The target was a cupin domain-containing protein from Bacteroidales.

Target sequence: MKRYTLLDNGSKWTEVTRGVRRKLIHTENLMMVIVEFNNGPATIPDPFHSHHHEQVSYVAEGELILFIEGVGKQQLKKGEMFAIPSGLPHTIQTLTPVVRIIDSFYPIRKEFLQ

Starting binder sequence: NVSPEELERMYRRALEILRKATGKENVEEIFKPVFEAKNYDEAVELFKRTVLELKAYRFTEDEIDEVIAYLGEKYGV

Folding the sequences together gives this model.
């Protein structure tokens, strides 16, 4: 069954880990994910991670520090965006109790499909 | 909630992830403070601190989540 829309209310979240949840929509090659952190503020960054998928992201709620290996850090707030090339290690540190990020990926992250 | 057998499987999987991410074979000793923490919150804090100190950059998000899930089950949260 094809899904063209994901409504904000009434749609189901997937719990990623304690205090982190996501929901998503995708086509064949493009995926958009809403990730919400409800466990902030953090005292230290999360572990660095990488993936081959290209990522562009938008901060929909709250504030965070973005860390990019070999580059540095940048504080971002609601309305601001960032981009992660394929394979570039990065992480965040949440600065507010709730942080919501909209991530877009190419290609789709098949490991998120459950 | 999980059986002792499943908890052991999750532990062994967590060690595999840590070996891959750190490039080190002795992860059981390196992460011993994490596995012997007072509670879940301390374990997660120590995990994050340890991997940052080691500059372990080779995690995927799913691998991090699997380690955290193991800690959740181990510490009963």
């Amino acid at each position: 069954m094809k899904r063209y829309t994901l409504l904000d209310n009434g749609s189901k979240w997937t719990e990623v880990t304690r205090g982190v949840r996501r929901k998503l929509i995708h086509t064949e090659n493009l995926m958009m994910v809403i990730v919400e952190f409800n466990n902030g503020p953090a005292t230290i960054p999360d572990p660095f991670h990488s993936h081959h998928h290209e990522q562009v992201s938008y901060v929909a709620e709250g504030e965070l520090i973005l860390f990019i290996e070999g580059v540095g850090k940048q504080q971002l707030k609601k309305g601001e965006m960032f981009a992660i090339p394929s394979g570039l290690p990065h992480t965040i540190q949440t600065l507010t109790p709730v942080v919501r990020i909209i991530d877009s990926f190419y290609p789709i992250r098949k490991e998120f499909l459950q | 909630n999980v059986s002792p057998e499943e908890l052991e499987r999750m532990y062994r999987r967590a060690l595999e992830i840590l070996r891959k991410a750190t490039g080190k074979e002795n992860v059981e000793e390196i992460f011993k403070p994490v596995f012997e923490a007072k509670n879940y919150d301390e374990a997660v804090e120590l995990f994050k601190r340890t991997v940052l100190e080691l500059k372990a950059y080779r995690f995927t998000e799913d691998e991090i989540d699997e380690v955290i899930a193991y800690l959740g089950e181990k510490y009963g949260v």

All the structures and binding effects that follow were predicted by computation, not measured.

## Design 1: V51H

We began in the binder's third helix, where V51H replaced a valine resting against the target's Pro47. The modelled interaction got much weaker, and the starting design remained our reference. No reliable bound arrangement emerged, perhaps because histidine was too large or polar for that spot.

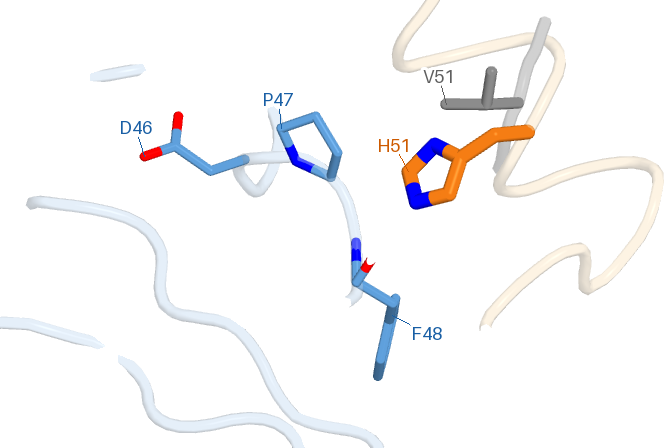
V51H, with the old side chain in gray, the new one in orange, and target residues Asp46, Pro47 and Phe48 in blue. The close-ups each come from a single predicted structure, whose polar contacts are dashed; the description keeps to bonds found in a majority of the models.

## Design 2: R49M

In the same helix, R49M removed an arginine that only grazed the target's Ile44. The predicted interaction weakened sharply. The binder could no longer be placed with confidence, a loss that so faint a contact did not explain.

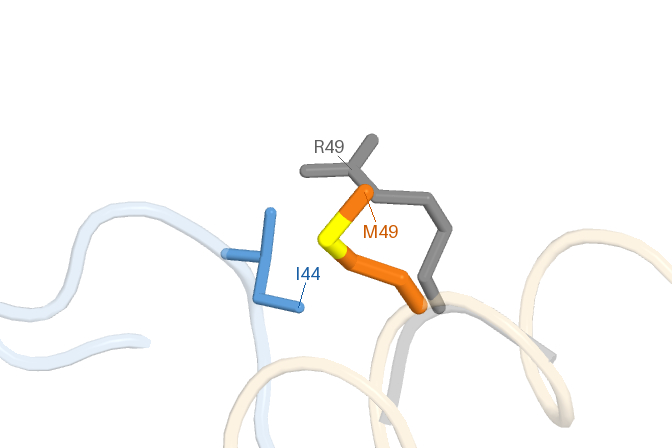
R49M beside the target's Ile44.

## Design 3: K48W and I64Y

Next came K48W and I64Y. The binder's Lys48 had touched target Ile44 and formed a salt bridge with target Asp46, while its Ile64, in helix 4, met target Pro47. Together the mutations left the modelled interaction far weaker, with no dependable pose. Lost charge pairing or aromatic crowding could have been responsible.

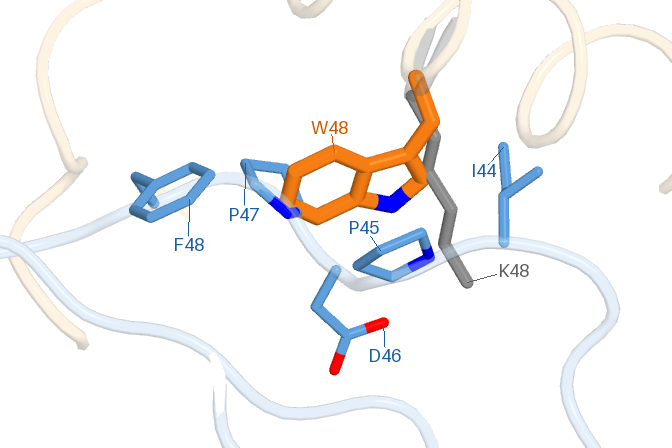
K48W laid onto the earlier design's pose, with target residues Ile44 through Phe48.

## Design 4: E61N and V77E

E61N changed a helix 4 glutamate that contacted the target's His49 and paired with its Arg109. V77E changed the binder's terminal valine, beside target Arg18. The modelled interaction held about steady, and the reference stood. Binder Asn61 hydrogen-bonded to both former partners, while Glu77 made a salt bridge to target Arg18, so gains may have balanced losses.

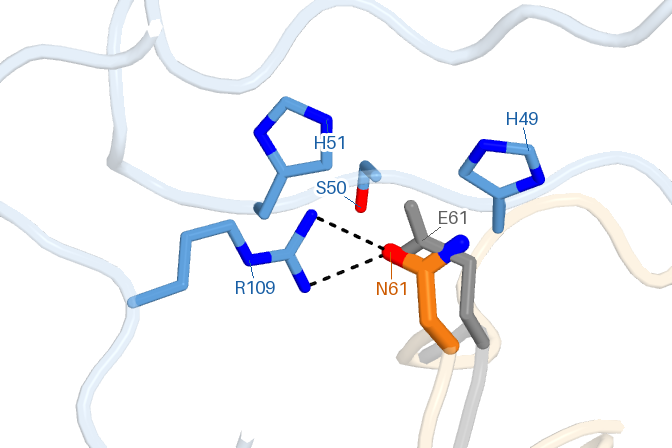
E61N among target residues His49, Ser50, His51 and Arg109.

## Design 5: F47L and V77W

F47L shrank a helix 3 side chain lying against target Pro47, and V77W enlarged the one against target Arg18. Predicted binding became much weaker. Without a trustworthy complex, we could not tell whether the lost ring or the added bulk mattered more.

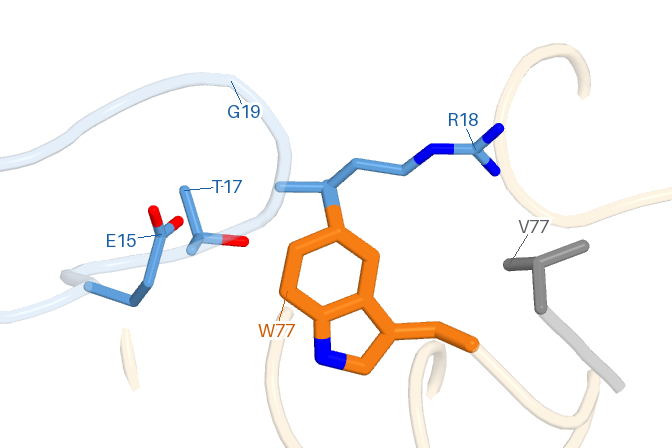
V77W near target residues Glu15, Thr17, Arg18 and Gly19.

## Design 6: V51A and D65I

V51A trimmed the valine on target Pro47, and D65I replaced a helix 4 aspartate that scarcely reached the target's Val16 and Thr17. The modelled interaction got stronger, and both mutations entered the reference. Binder Ala51 still met the proline, while Ile65 settled against target Val16. Exchanging a charge for a hydrophobic contact plausibly helped, though neither mutation was tested alone.

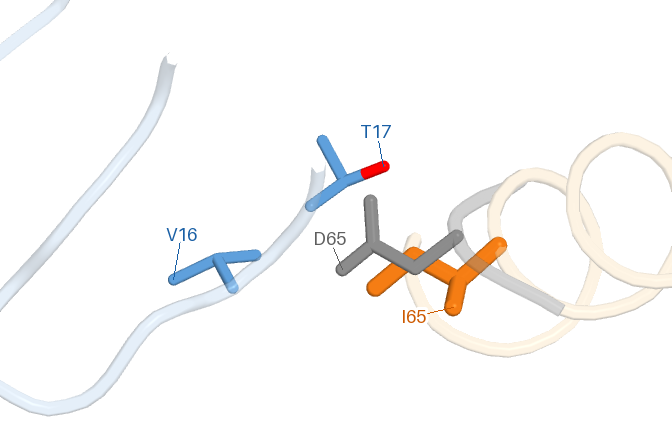
D65I beside the target's Val16 and Thr17.

## Design 7: R58W and E61H

R58W altered a loop arginine that touched target Pro89 and hydrogen-bonded to the backbone of target Gly87. E61H replaced the glutamate at the target's His49 and Arg109. The result was a far weaker modelled interaction.

Binder Trp58 lay against the target's Ser50 and Pro89, and binder Asp41 gained a salt bridge to target Arg18, but the new histidine made only glancing contacts. The lost polar pairings probably outweighed those gains.

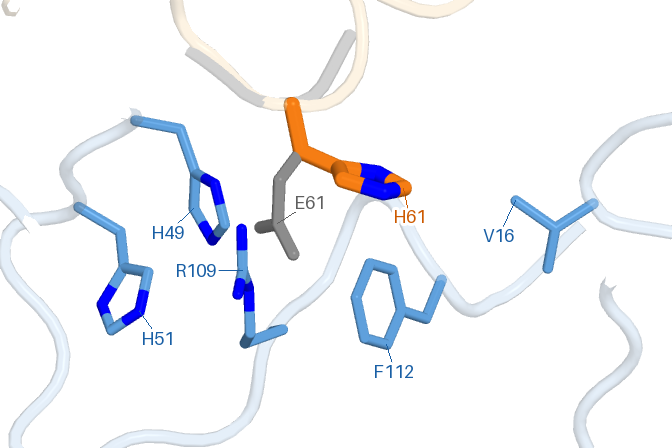
E61H with target residues including Val16, His49 and Arg109.

## Design 8: Y57V and R58N

In that same binder loop, Y57V removed a tyrosine spanning the target's Phe48, Glu69 and Pro89, while R58N removed the arginine at target Gly87 and Pro89. The computed interaction weakened greatly. The valine reached only target Phe48, and the asparagine found no lasting partner, suggesting that the pair lacked reach.

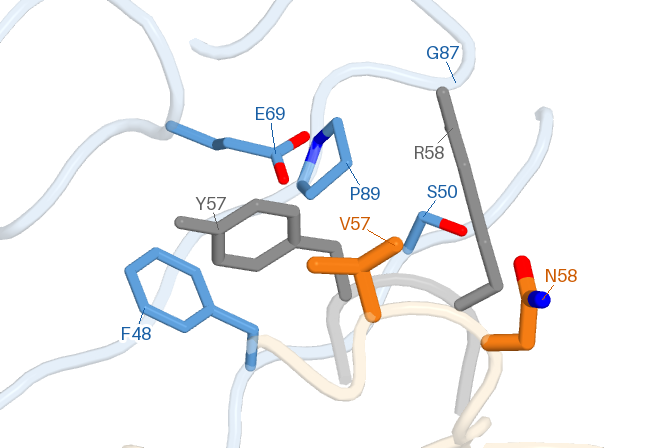
Y57V and R58N with target residues Phe48, Ser50, Glu69, Gly87 and Pro89.

## Design 9: E45A and V77A

E45A and V77A shortened two binder residues with only light contacts in this reference: Glu45, in helix 3, at target Thr43 and Ile44, and Val77 at target Arg18. The modelled interaction got weaker. The alanines still brushed target Ile44 and Arg18, so the contacts offered little explanation.

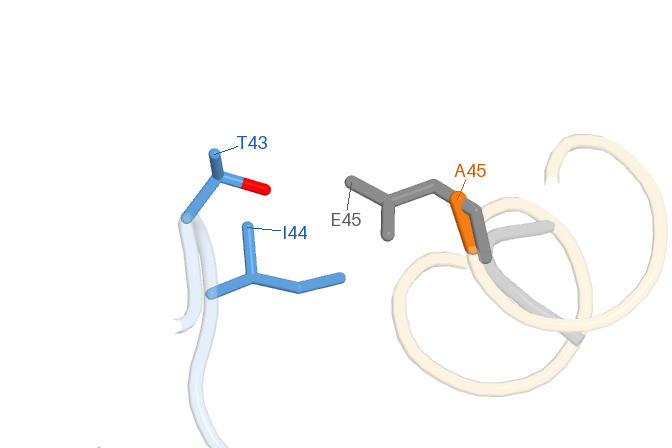
E45A beside the target's Thr43 and Ile44.

## Design 10: I68K and G72A

In helix 4, I68K replaced an isoleucine that skimmed target Thr17, and G72A replaced a glycine with no persistent target contact. The predicted interaction strengthened, making this the new reference. Binder Lys68 formed a salt bridge with target Asp46, although binder Lys48 lost a contact with target Pro47. The alanine stayed clear of the target but may have steadied the helix, so either mutation could have contributed.

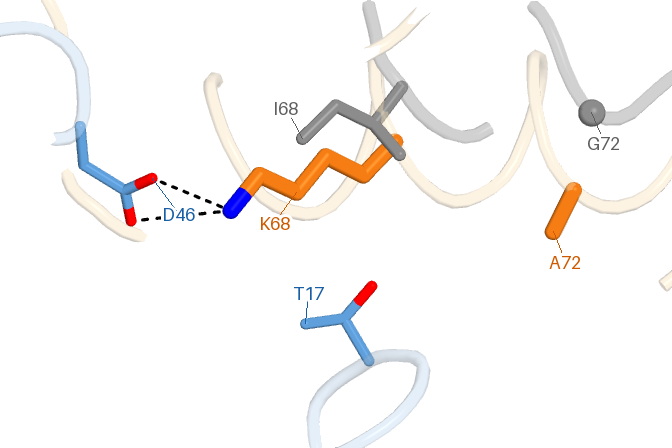
I68K and G72A with the target's Thr17 and Asp46.

## Design 11: K48N and F59M

K48N changed the lysine that touched target Ile44 and paired with target Asp46. F59M changed a loop phenylalanine that sat on target Pro47 and shared a backbone hydrogen bond with target Ser50. The modelled interaction came out much weaker.

Binder Asn48 hydrogen-bonded to target Asp46 and touched Pro47, while the methionine kept the backbone bond but lost the proline. Elsewhere, the binder's Arg58 gained contacts as its Glu45 and Leu52 lost some, hinting at a shifted interface.

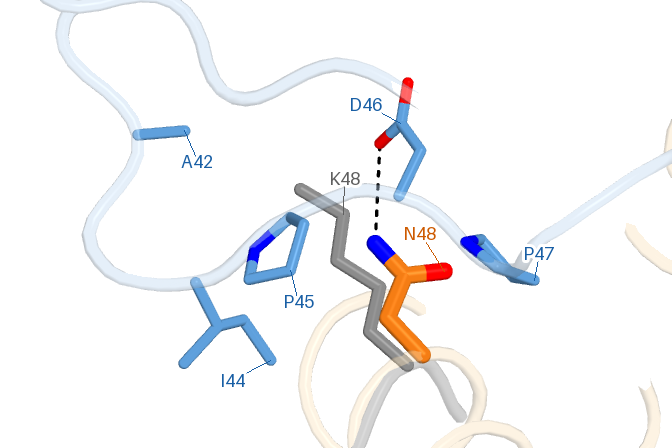
K48N with target residues Ala42 and Ile44 through Pro47.

## Design 12: F59M

F59M then appeared alone, again replacing the ring on target Pro47. The predicted interaction was far weaker than the reference's, so this mutation sufficed for a large loss. The backbone bond to target Ser50 survived, but the proline contact disappeared and other contacts rearranged. Aromatic rings stack well on proline, and a flexible methionine was probably a poor substitute.

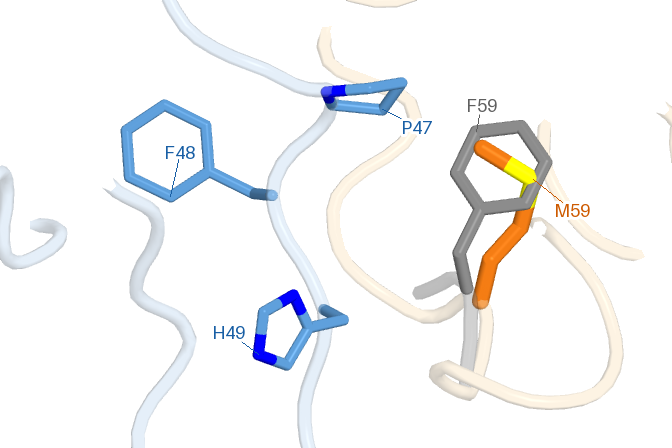
F59M near the target's Pro47, Phe48 and His49.

## Design 13: L52R and K68Y

L52R replaced a helix 3 leucine nestled against the target's Ile44, Pro45 and Phe48, and K68Y replaced the lysine paired with target Asp46. The modelled interaction weakened steeply. The arginine retained only target Pro45, and the tyrosine offered target Asp46 a hydrogen bond in place of a salt bridge. A new bridge between binder Asp41 and target Arg18 apparently could not compensate.

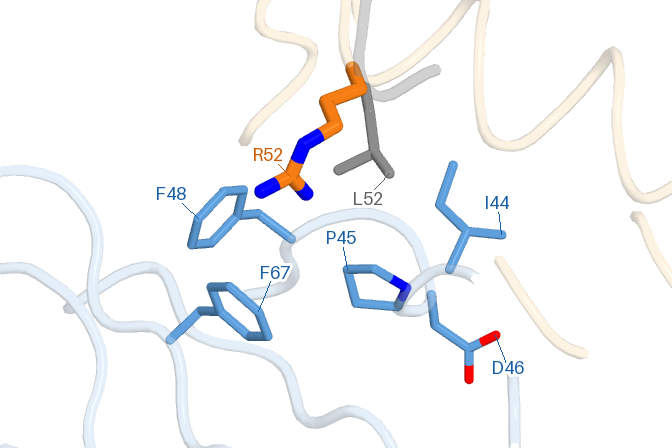
L52R among target residues Ile44, Pro45, Asp46, Phe48 and Phe67.

## Design 14: R12E and L52F

R12E reversed a helix 1 charge that had no stable target contact, while L52F enlarged the leucine at target Ile44, Pro45 and Phe48. Predicted binding got weaker. Binder Phe52 traded target Ile44 for Phe67, and binder Glu45 also lost touch with that isoleucine. The ring may have fitted less well, though the charge reversal could also have mattered.

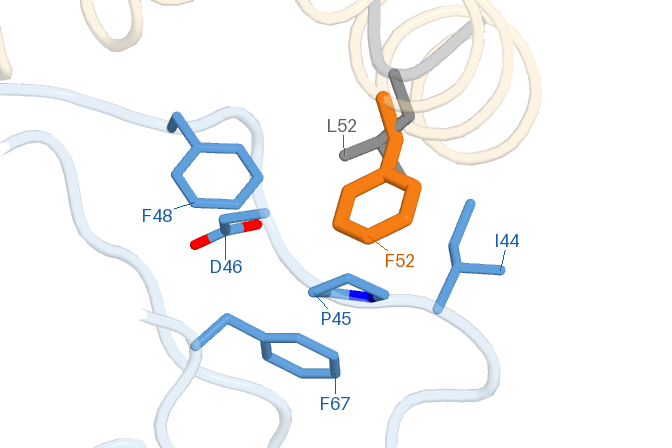
L52F with target residues Ile44, Pro45, Asp46, Phe48 and Phe67.

## Design 15: E45K and L52N

E45K replaced the glutamate that hydrogen-bonded to target Thr43 and touched target Ile44. L52N put a polar side chain where leucine had met target Ile44, Pro45 and Phe48. A much weaker modelled interaction followed, without a credible bound pose. Losing the hydrophobic contact was a plausible cause, but could not be separated from the charge change.

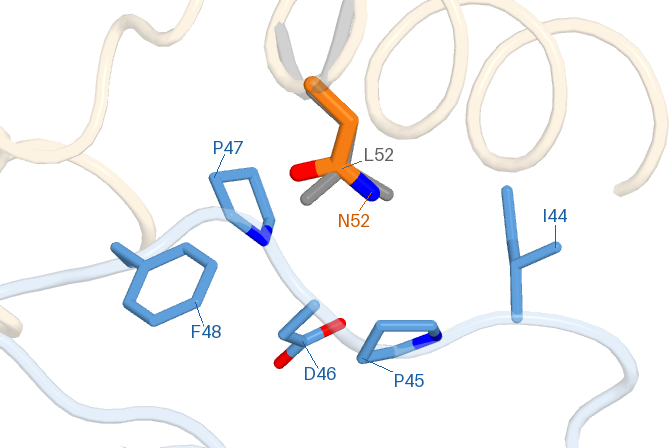
L52N laid onto the earlier design's pose, with target residues Ile44 through Phe48.

## Design 16: E61Y

E61Y replaced the glutamate that leaned on target His49 and formed a salt bridge with target Arg109. The modelled interaction grew stronger, and the mutation was kept. Binder Tyr61 contacted the target's Val16 and His49, and binder Ile65 now also reached target Thr17. The long aromatic side chain seemingly covered enough surface to repay the lost bridge, where the smaller histidine had only grazed it.

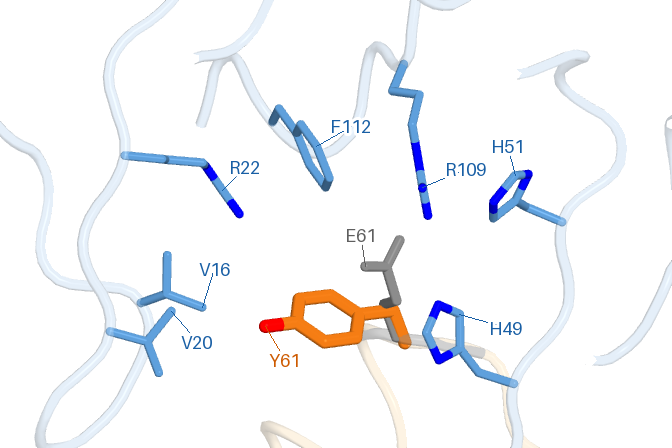
E61Y with target residues including Val16, His49, Arg109 and Phe112.

## What the predictions favored

Design 16 was the best overall. It carried V51A, E61Y, D65I, I68K and G72A, and its modelled interaction was much stronger than the starting design's, with a confidently predicted interface.

Final binder sequence: NVSPEELERMYRRALEILRKATGKENVEEIFKPVFEAKNYDEAVELFKRTALELKAYRFTYDEIIEVKAYLAEKYGV

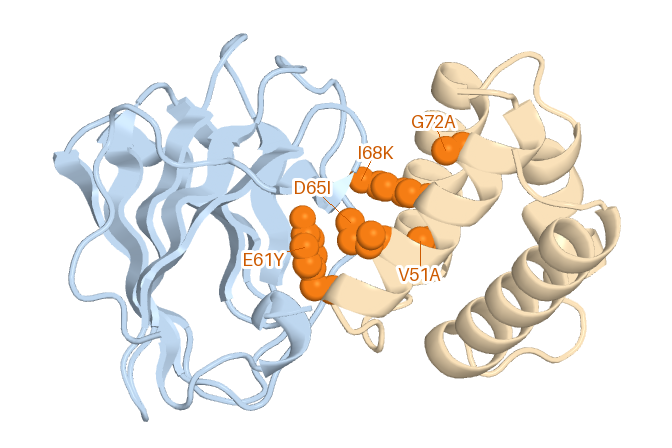
The whole final complex, with the target pale blue, the binder pale orange, and side chains that differ from the start as orange spheres.

So what did this target want? The predictions favored a close, largely hydrophobic fit around its loop from Ile44 to Ser50. The binder's Phe47, Ala51, Phe59 and Ile64 surrounded target Pro47, with the clearest evidence for a ring at position 59 and a small side chain at 51. Binder Leu52 and Tyr57 extended that surface over target Phe48.

Around this core, the favored binder offered Lys48 and Lys68 to target Asp46, and Glu45 to target Thr43. Its aromatic Tyr61 and hydrophobic Ile65 covered the target's Val16, Thr17 and His49.

The predictions argued against histidine at binder position 51 and methionine at 49 or 59. Less directly, because those mutations came in pairs, they also disfavored shortening the side chains at 57 and 58, giving up either lysine, or replacing Leu52 with a polar, charged or bulkier residue.